The target was a TPM domain-containing protein from Chitinophagales.

Target sequence: MAIPQTFLSSEDRELIVYAIREAEKQSPGEIRVYFERHCKIDPMGRAVQLFDKLKMNATAERSGILIYVAYIDHVFAIIGDEGINAKVPANFWDETKTVMQDFFQKGKFREGLVEGINLSGGQLSKFFTSGKLDKNEISDDIVMGDE

Starting binder sequence: MSEEELDDEVVRILREIYERNGGSEEIRRVFSERYGLSFSEVARLAARAFKRAGLRDDEEYEKILSLFGIYRI

A model of the two together, with the target as the first chain:
Amino acid sequence: MAIPQTFLSSEDRELIVYAIREAEKQSPGEIRVYFERHCKIDPMGRAVQLFDKLKMNATAERSGILIYVAYIDHVFAIIGDEGINAKVPANFWDETKTVMQDFFQKGKFREGLVEGINLSGGQLSKFFTSGKLDKNEISDDIVMGDE
Amino acid sequence: MSEEELDDEVVRILREIYERNGGSEEIRRVFSERYGLSFSEVARLAARAFKRAGLRDDEEYEKILSLFGIYRI
Repeated sequence: MAIPQTFLSSEDRELIVYAIREAEKQSPGEIRVYFERHCKIDPMGRAVQLFDKLKMNATAERSGILIYVAYIDHVFAIIGDEGINAKVPANFWDETKTVMQDFFQKGKFREGLVEGINLSGGQLSKFFTSGKLDKNEISDDIVMGDE
Repeated sequence: MSEEELDDEVVRILREIYERNGGSEEIRRVFSERYGLSFSEVARLAARAFKRAGLRDDEEYEKILSLFGIYRI
């Protein structure tokens, strides 16, 4: 009997997308998740690629957040663009990173993503004026790697 | 300044920022002001330095990664 090879089920992906959309109601940050088996190059080199992707997808509002997981290679990232980083303190991501890392270390990747996304939305609302934001929807909320 | 000297200088400054608990905004400010480098350009130069060194100090590499928001599980 074959075991499904997809690490995140379609239900898991639906829960992550739901969390993203709820978080985006609370803050101007548009959240994207990249999830893959392997970090195909050295992690610092991958960071350059992820920063370039985030920059390419920036809107005129320039509020992008990228979450990256390579679950076999045990690497993850939480990256805000310039618009985010200019308004938050240096240690802003520390709590979100710790929460996500704790779940990931237990193999609970969907749970870690959902909790990290929810926490990010709540934390960002403290630094941005949420009442004046126009809706800006991006269709690719989660990107599965190896593409 | 040679490419290798610049890459090594970038890593040295990043180490200093890490030791004083600096974050991504300090990286952006220091490297923009001093070298005209963007955040992603700094990451690229650091990556090149560590690749050339063969990741000889994995602990230092992980510290520098964390400045760019990259962590081990």

Every structure and binding effect described here was predicted by computation rather than measured.

## Candidate 1

The first mutations were Phe68→Met + Tyr71→Gln. The binder's Phe68 lay against target Met44 and Phe51, while its Tyr71 paired backbones with target Phe76 and packed against Phe76 and Lys97. When both mutations were made, predicted binding fell sharply. The complex could not be modelled reliably, perhaps because both aromatic rings were gone. The starting design remained the current lead.

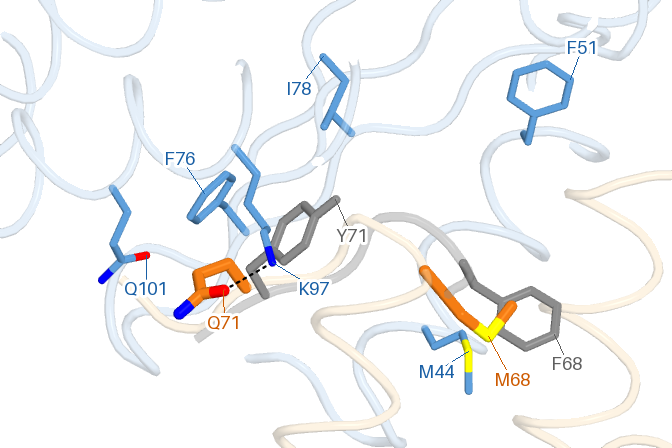
Phe68→Met + Tyr71→Gln near target Met44, Phe51, Phe76 and Lys97, with old side chains gray, new ones orange and target residues blue. Here and below, any dashes link polar atoms that lie close in one sampled model; the text follows the consensus of the predictions, so the two can differ.

## Candidate 2

Leu65→Ile + Arg72→Glu replaced a leucine touching target Pro43 and Met44 and an arginine whose backbone hydrogen-bonded to target Gln101. Modelled in complex with the target, the variant seemed a weaker binder and was dropped. Glu72 kept the hydrogen bond, but Ile65 no longer reached target Pro43. Either isoleucine's different branching or the charge reversal could have been responsible.

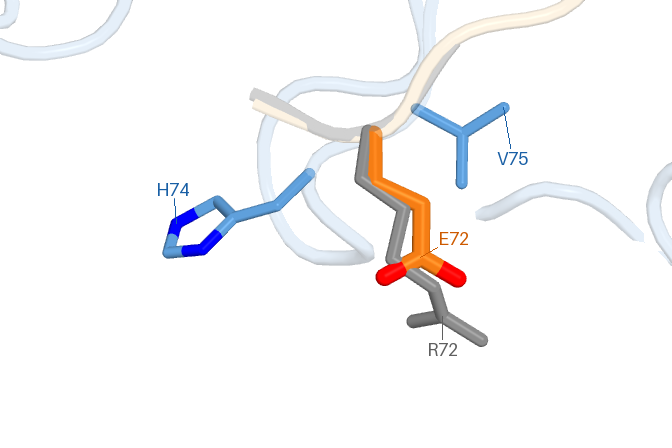
Arg72→Glu beside target His74 and Val75.

## Candidate 3

Ser40→Met + Ala47→Ser changed the binder's third helix, where Ser40 only grazed target Val48, Phe51 and Asp52, and Ala47 rested on target Met44. This sequence was predicted to bind much more tightly and became the current lead.

Met40 packed against target Val48 and Phe51, although binder Phe39 lost its hold on the latter. Ser47 still touched target Met44 and added a hydrogen bond to Asp42, and new contacts formed around target Glu82, Asn85 and Ala86. A long nonpolar side chain probably covered the hydrophobic patch better, while a small hydroxyl suited the nearby carboxylate, but their contributions could not be separated.

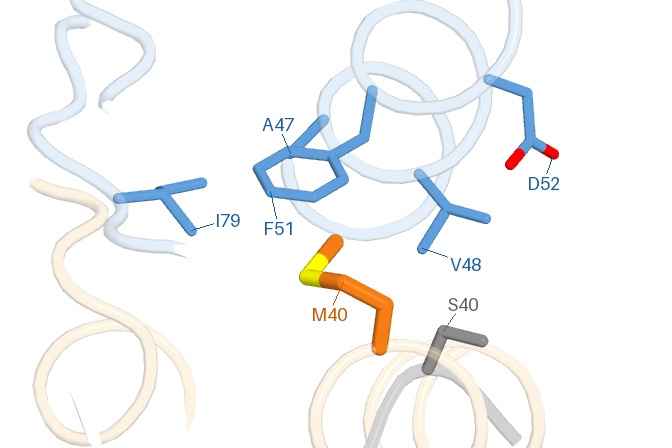
Ser40→Met near target Val48, Phe51 and Asp52.

## Candidate 4

Ser24→Ala + Phe39→Leu altered a serine hydrogen-bonded to target Asn85 and a phenylalanine whose backbone bonded to target Glu82. With these mutations, predicted binding stayed about level, and neither was kept. Both bonds disappeared, and the new residues only brushed the target, suggesting that those bonds contributed little.

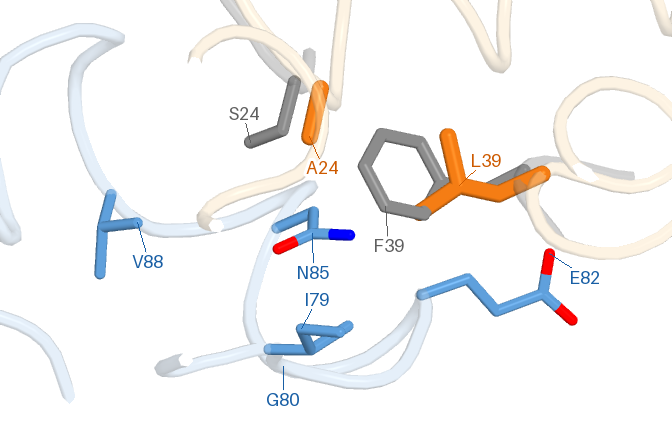
Ser24→Ala + Phe39→Leu near target Gly80, Glu82 and Asn85.

## Candidate 5

Next came Arg44→Glu + Leu55→Tyr. The binder's Arg44 lay on target Val48 and formed a salt bridge with Asp52, while its Leu55 scarcely reached target Asp42. The modelled variant seemed to bind no differently, so the current lead stood. Glu44 kept the packing without the salt bridge, and Tyr55 settled against target Asp42. Either the bridge mattered little or the new contact offset its loss.

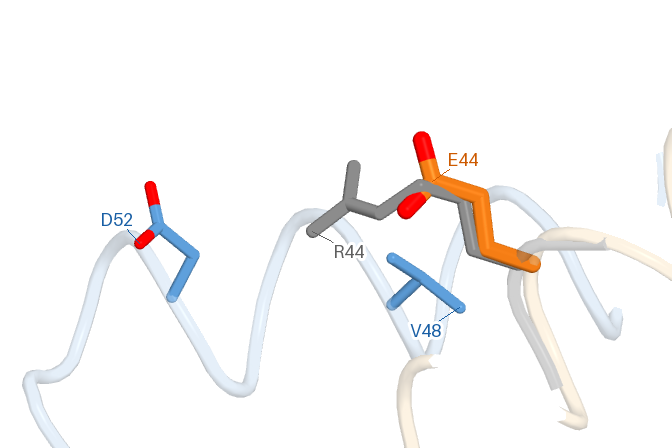
Arg44→Glu beside target Val48 and Asp52.

## Candidate 6

Arg44→Met + Tyr71→Leu replaced the same arginine and the tyrosine lying on target Phe76 and Lys97. This sequence was predicted to bind far more loosely and was discarded. Methionine lost the salt bridge, Leu71 kept the tyrosine's partners, and binder Ile70 slipped off target Ala47. These contacts hardly explained so large a drop. Since candidate 5 had tolerated losing the bridge, the missing aromatic ring was the likelier cause.

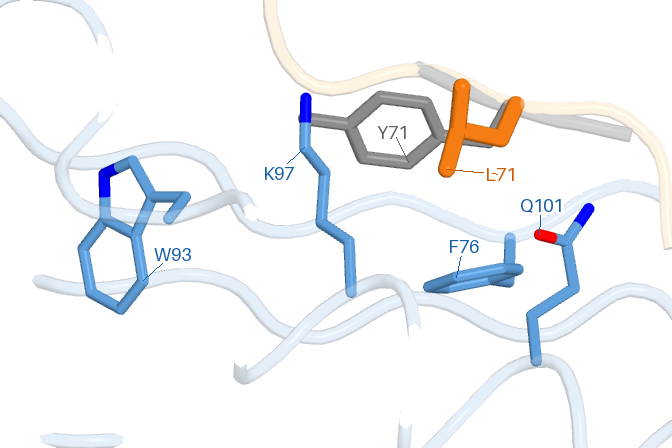
Tyr71→Leu near target Phe76, Trp93 and Lys97.

## Candidate 7

Met40→Asn + Arg44→Lys changed both binder residues resting on target Val48, which also reached target Phe51 and Asp52, respectively. When the pair was introduced, predicted binding dropped steeply, and the current lead stayed. Asn40 touched only Val48, Lys44 made no lasting contact, and the binder's second helix lost packing on target Asn85 and Ala86. A short polar amide was probably poor cover for the target's Phe51.

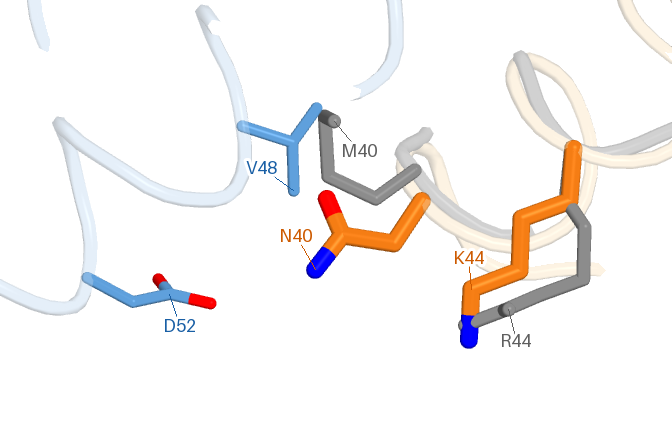
Met40→Asn + Arg44→Lys near target Val48 and Asp52, with the old binder laid onto the new pose.

## Candidate 8

Asp58→Glu + Tyr71→Trp changed an aspartate with no persistent target contact and the tyrosine on target Phe76 and Lys97. In the modelled complex, the variant seemed a stronger binder, and it became the current lead.

Trp71 preserved the backbone pairing and packing while extending onto target Ala77 and Ile78. Elsewhere, binder Ser47 gained a hydrogen bond to the backbone of target Gly45. As Glu58 stayed clear of the target, the broader indole ring was the probable source of the gain, though it was not tested alone.

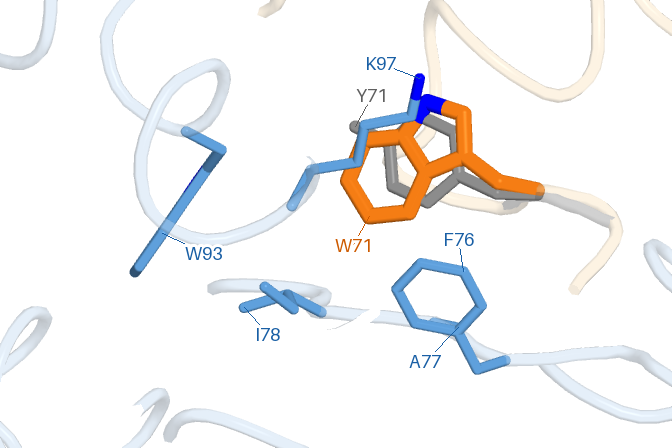
Tyr71→Trp among target Phe76, Ala77, Ile78, Trp93 and Lys97.

## Candidate 9

Phe39→Lys + Trp71→Glu replaced that tryptophan and the phenylalanine, which now touched target Asn85 as well as Glu82. The sequence was predicted to bind much more loosely and was set aside. Lys39 lost the Asn85 contact. Glu71 formed a salt bridge with target Lys97 but gave up Ala77 and Ile78, suggesting that an ion pair could not replace broad nonpolar packing.

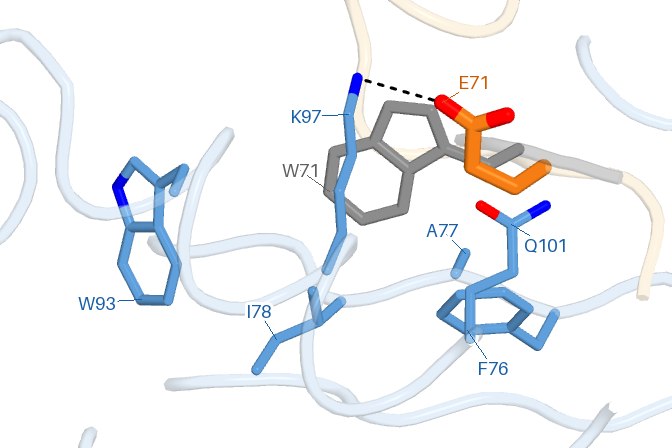
Trp71→Glu near target Phe76, Ala77, Ile78 and Lys97.

## Candidate 10

The mutations here were Tyr61→Phe + Arg72→Ile. Binder Tyr61 packed on target Asp42, Pro43 and Met44, hydrogen-bonding to Asp42 and the Met44 backbone. Binder Arg72 lay along target Val75 and bonded to Gln101. With both replaced, predicted binding fell sharply, and neither mutation was retained. Phe61, lacking the hydroxyl, kept only Pro43, while Ile72 merely skimmed the target. Both sites had loosened, and either could have contributed.

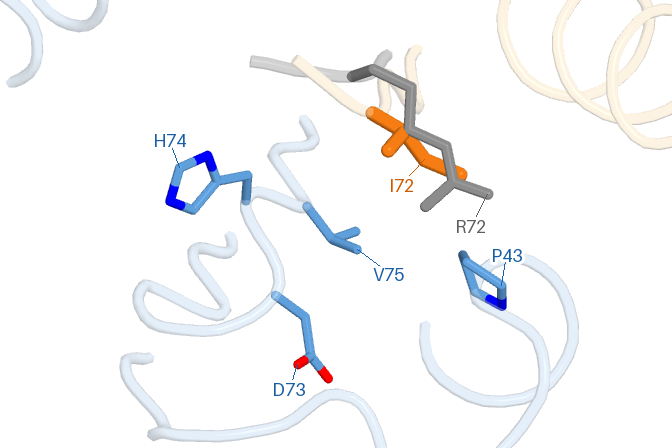
Arg72→Ile near target Pro43, Asp73, His74 and Val75.

## Candidate 11

Ser2→Thr + Asp7→Arg changed residues near the binder's amino terminus, neither in steady contact with the target. The modelled variant seemed a weaker binder and was dropped. The new residues also stayed away from the target, although the binder's second helix rearranged its contacts around target Glu82 and Asn85. No direct contact explained the decline.

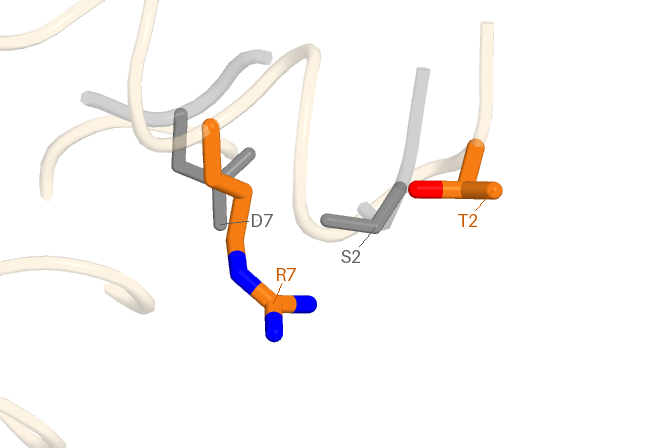
Ser2→Thr + Asp7→Arg, with no target residue close enough to draw.

## Candidate 12

Phe39→Asp + Phe68→His replaced the rings touching target Asn85 and Met44, respectively. This sequence was predicted to bind far more loosely, leaving the current lead in place. No reliable binding arrangement emerged. Aspartate may have been repelled by target Asp81 and Glu82, and polar histidine may have suited Met44 poorly.

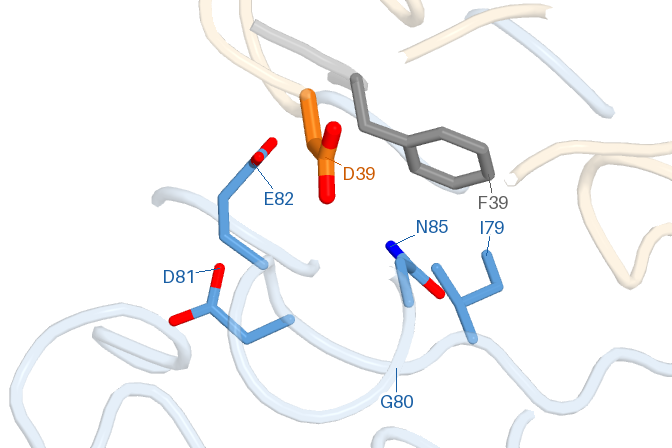
Phe39→Asp near target Asp81, Glu82 and Asn85, with the variant laid onto the earlier design's pose.

## Candidate 13

Lys51→Ala + Arg72→Lys altered a lysine resting on target Asp42 and the arginine contacting target Val75 and Gln101. When these mutations were made, predicted binding went down, so they were not kept. Lys72 preserved the arginine's contacts, but Ala51 fell short of the target, and binder Ser24 and Glu25 lost their contacts. Removing a positive side chain beside target Asp42 was a plausible cause.

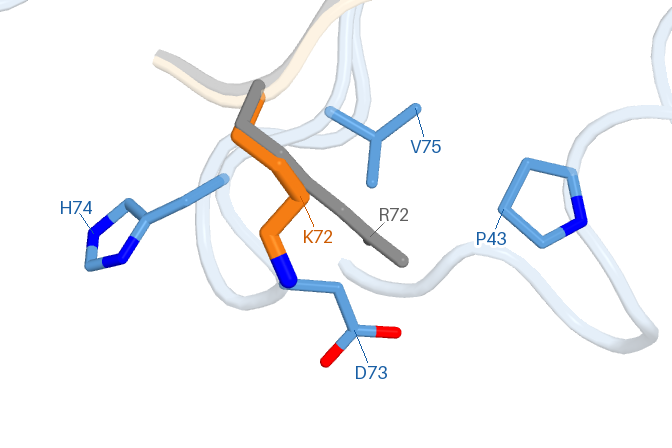
Arg72→Lys near target Pro43, Asp73, His74 and Val75.

## Candidate 14

Trp71→Val + Arg72→Ile changed neighbours in the binder's strand that together contacted target Val75 through Ile78, Lys97 and Gln101. The modelled variant seemed a much weaker binder and was discarded. Val71 touched only Lys97, Ile72 only target Pro43, and the backbone bonds to Phe76 and Gln101 vanished. Although both residues generally favor strands, they were probably too short to hold this one against the target.

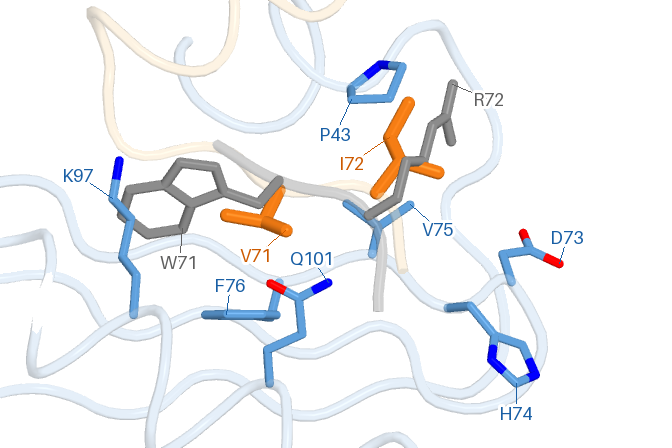
Trp71→Val + Arg72→Ile near target Pro43, Val75, Phe76, Lys97 and Gln101.

## Candidate 15

Arg28→Tyr + Met40→Glu replaced an arginine lying on target Glu82 and Ala86 and the methionine covering target Val48 and Phe51. This sequence was predicted to bind far more loosely and was not adopted. Tyr28 kept the arginine's partners and added target Asn85. Glu40, however, left the hydrophobic patch and sat near target Asp81, so lost packing and repulsion between like charges offered a likely explanation.

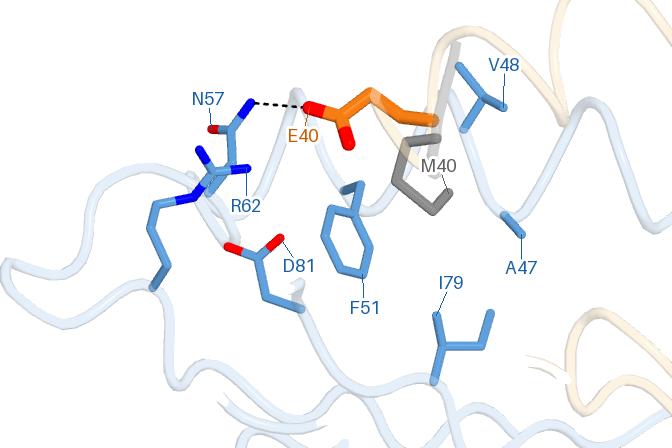
Met40→Glu near target Val48, Phe51 and Asp81.

## Candidate 16

Met40→Leu + Leu65→Tyr changed the same methionine and the leucine on target Pro43 and Met44. With this pair, predicted binding declined, and the current lead stood. Leu40 retained target Phe51 but missed Val48, perhaps lacking methionine's reach. Tyr65 kept its packing and hydrogen-bonded to target Asp42, but binder Tyr61 lost its own bond there, and binder Lys51 and Leu55 lost contact. The larger ring may have crowded its neighbours.

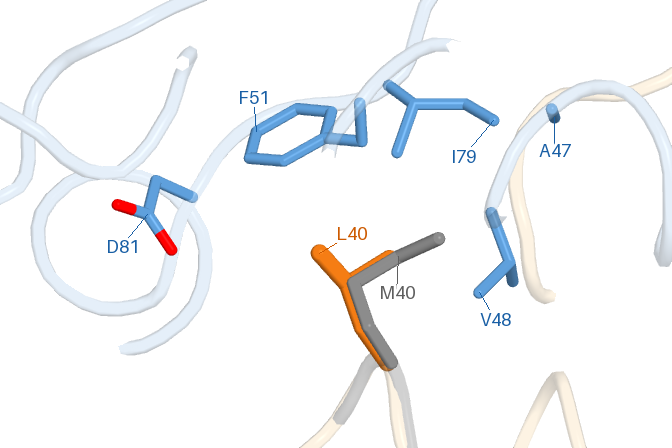
Met40→Leu near target Val48, Phe51 and Ile79.

## Candidate 17

Phe39→Met + Tyr61→Phe replaced the phenylalanine at target Glu82 and Asn85 and the tyrosine bonded to target Asp42 and Met44. In the modelled complex, the variant seemed a weaker binder and was dropped. Met39 lost the bond to Glu82, while Phe61 retained the tyrosine's packing without its hydrogen bonds. Because candidate 4 had tolerated losing the Glu82 bond, the missing hydroxyl was the likelier cause.

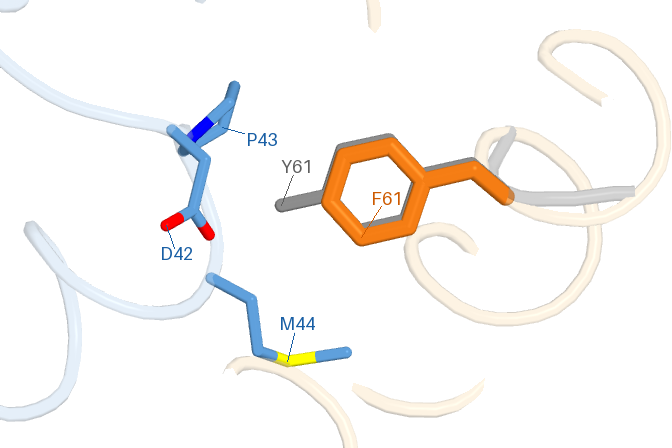
Tyr61→Phe beside target Asp42, Pro43 and Met44.

## Candidate 18

Lys51→Arg + Phe68→Ala altered the lysine on target Asp42 and the phenylalanine on target Met44. This sequence was predicted to bind much more loosely and was not kept. Arg51 gained a salt bridge to Asp42, but Ala68 made only glancing contact, and hydrogen bonds to target Glu82 and Asn85 disappeared. The gap left by the ring probably outweighed the new ion pair.

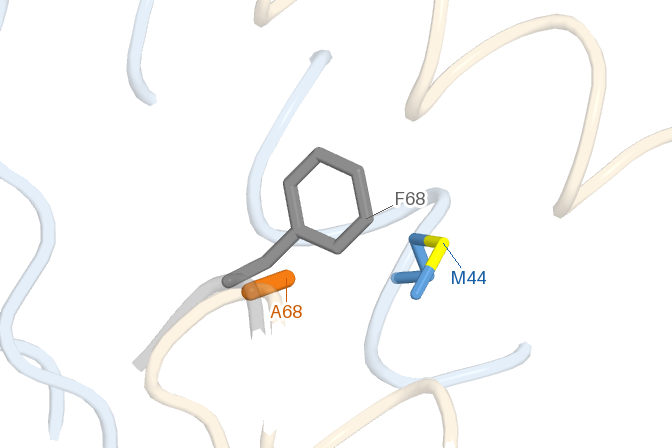
Phe68→Ala beside target Met44.

## The final design

Candidate 8 was the best overall, carrying Ser40→Met + Ala47→Ser + Asp58→Glu + Tyr71→Trp. Its interface was modelled with confidence, and it was predicted to bind far better than the starting design.

Final binder sequence: MSEEELDDEVVRILREIYERNGGSEEIRRVFSERYGLSFMEVARLASRAFKRAGLRDEEEYEKILSLFGIWRI

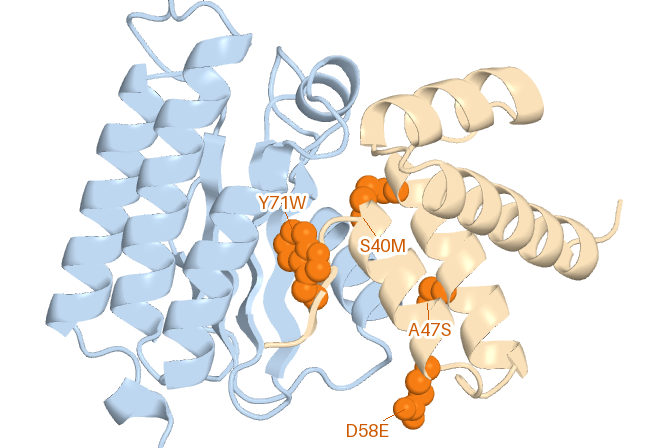
The final complex, with the target pale blue, the binder pale orange and side chains that differ from the start as orange spheres.

## What the predictions favored

The modelled interface relied on binder Gly69, Trp71 and Ile73 pairing backbones with target Ile78, Phe76 and His74. A large aromatic side chain was favored at binder position 71, with Arg72 beside it. Binder Ile70 and Ile73 supplied nonpolar packing, the latter reaching target Phe104 and Phe109, though neither was varied.

On the target's helix, the predictions favored long, nonpolar Met40 over target Val48 and Phe51, and binder Leu65 and Phe68 against target Met44. Around target Asp42, they favored the hydroxyls of binder Ser47 and Tyr61, with Lys51 nearby. Binder positions 24, 39, 44 and 55 tolerated some substitutions.

Since mutations came in pairs, these preferences remained inferences. The predictions argued against polar or acidic residues at binder position 40, against giving up the rings at 68 and 71 or the hydroxyl at 61, and against trading hydrophobic packing for a salt bridge.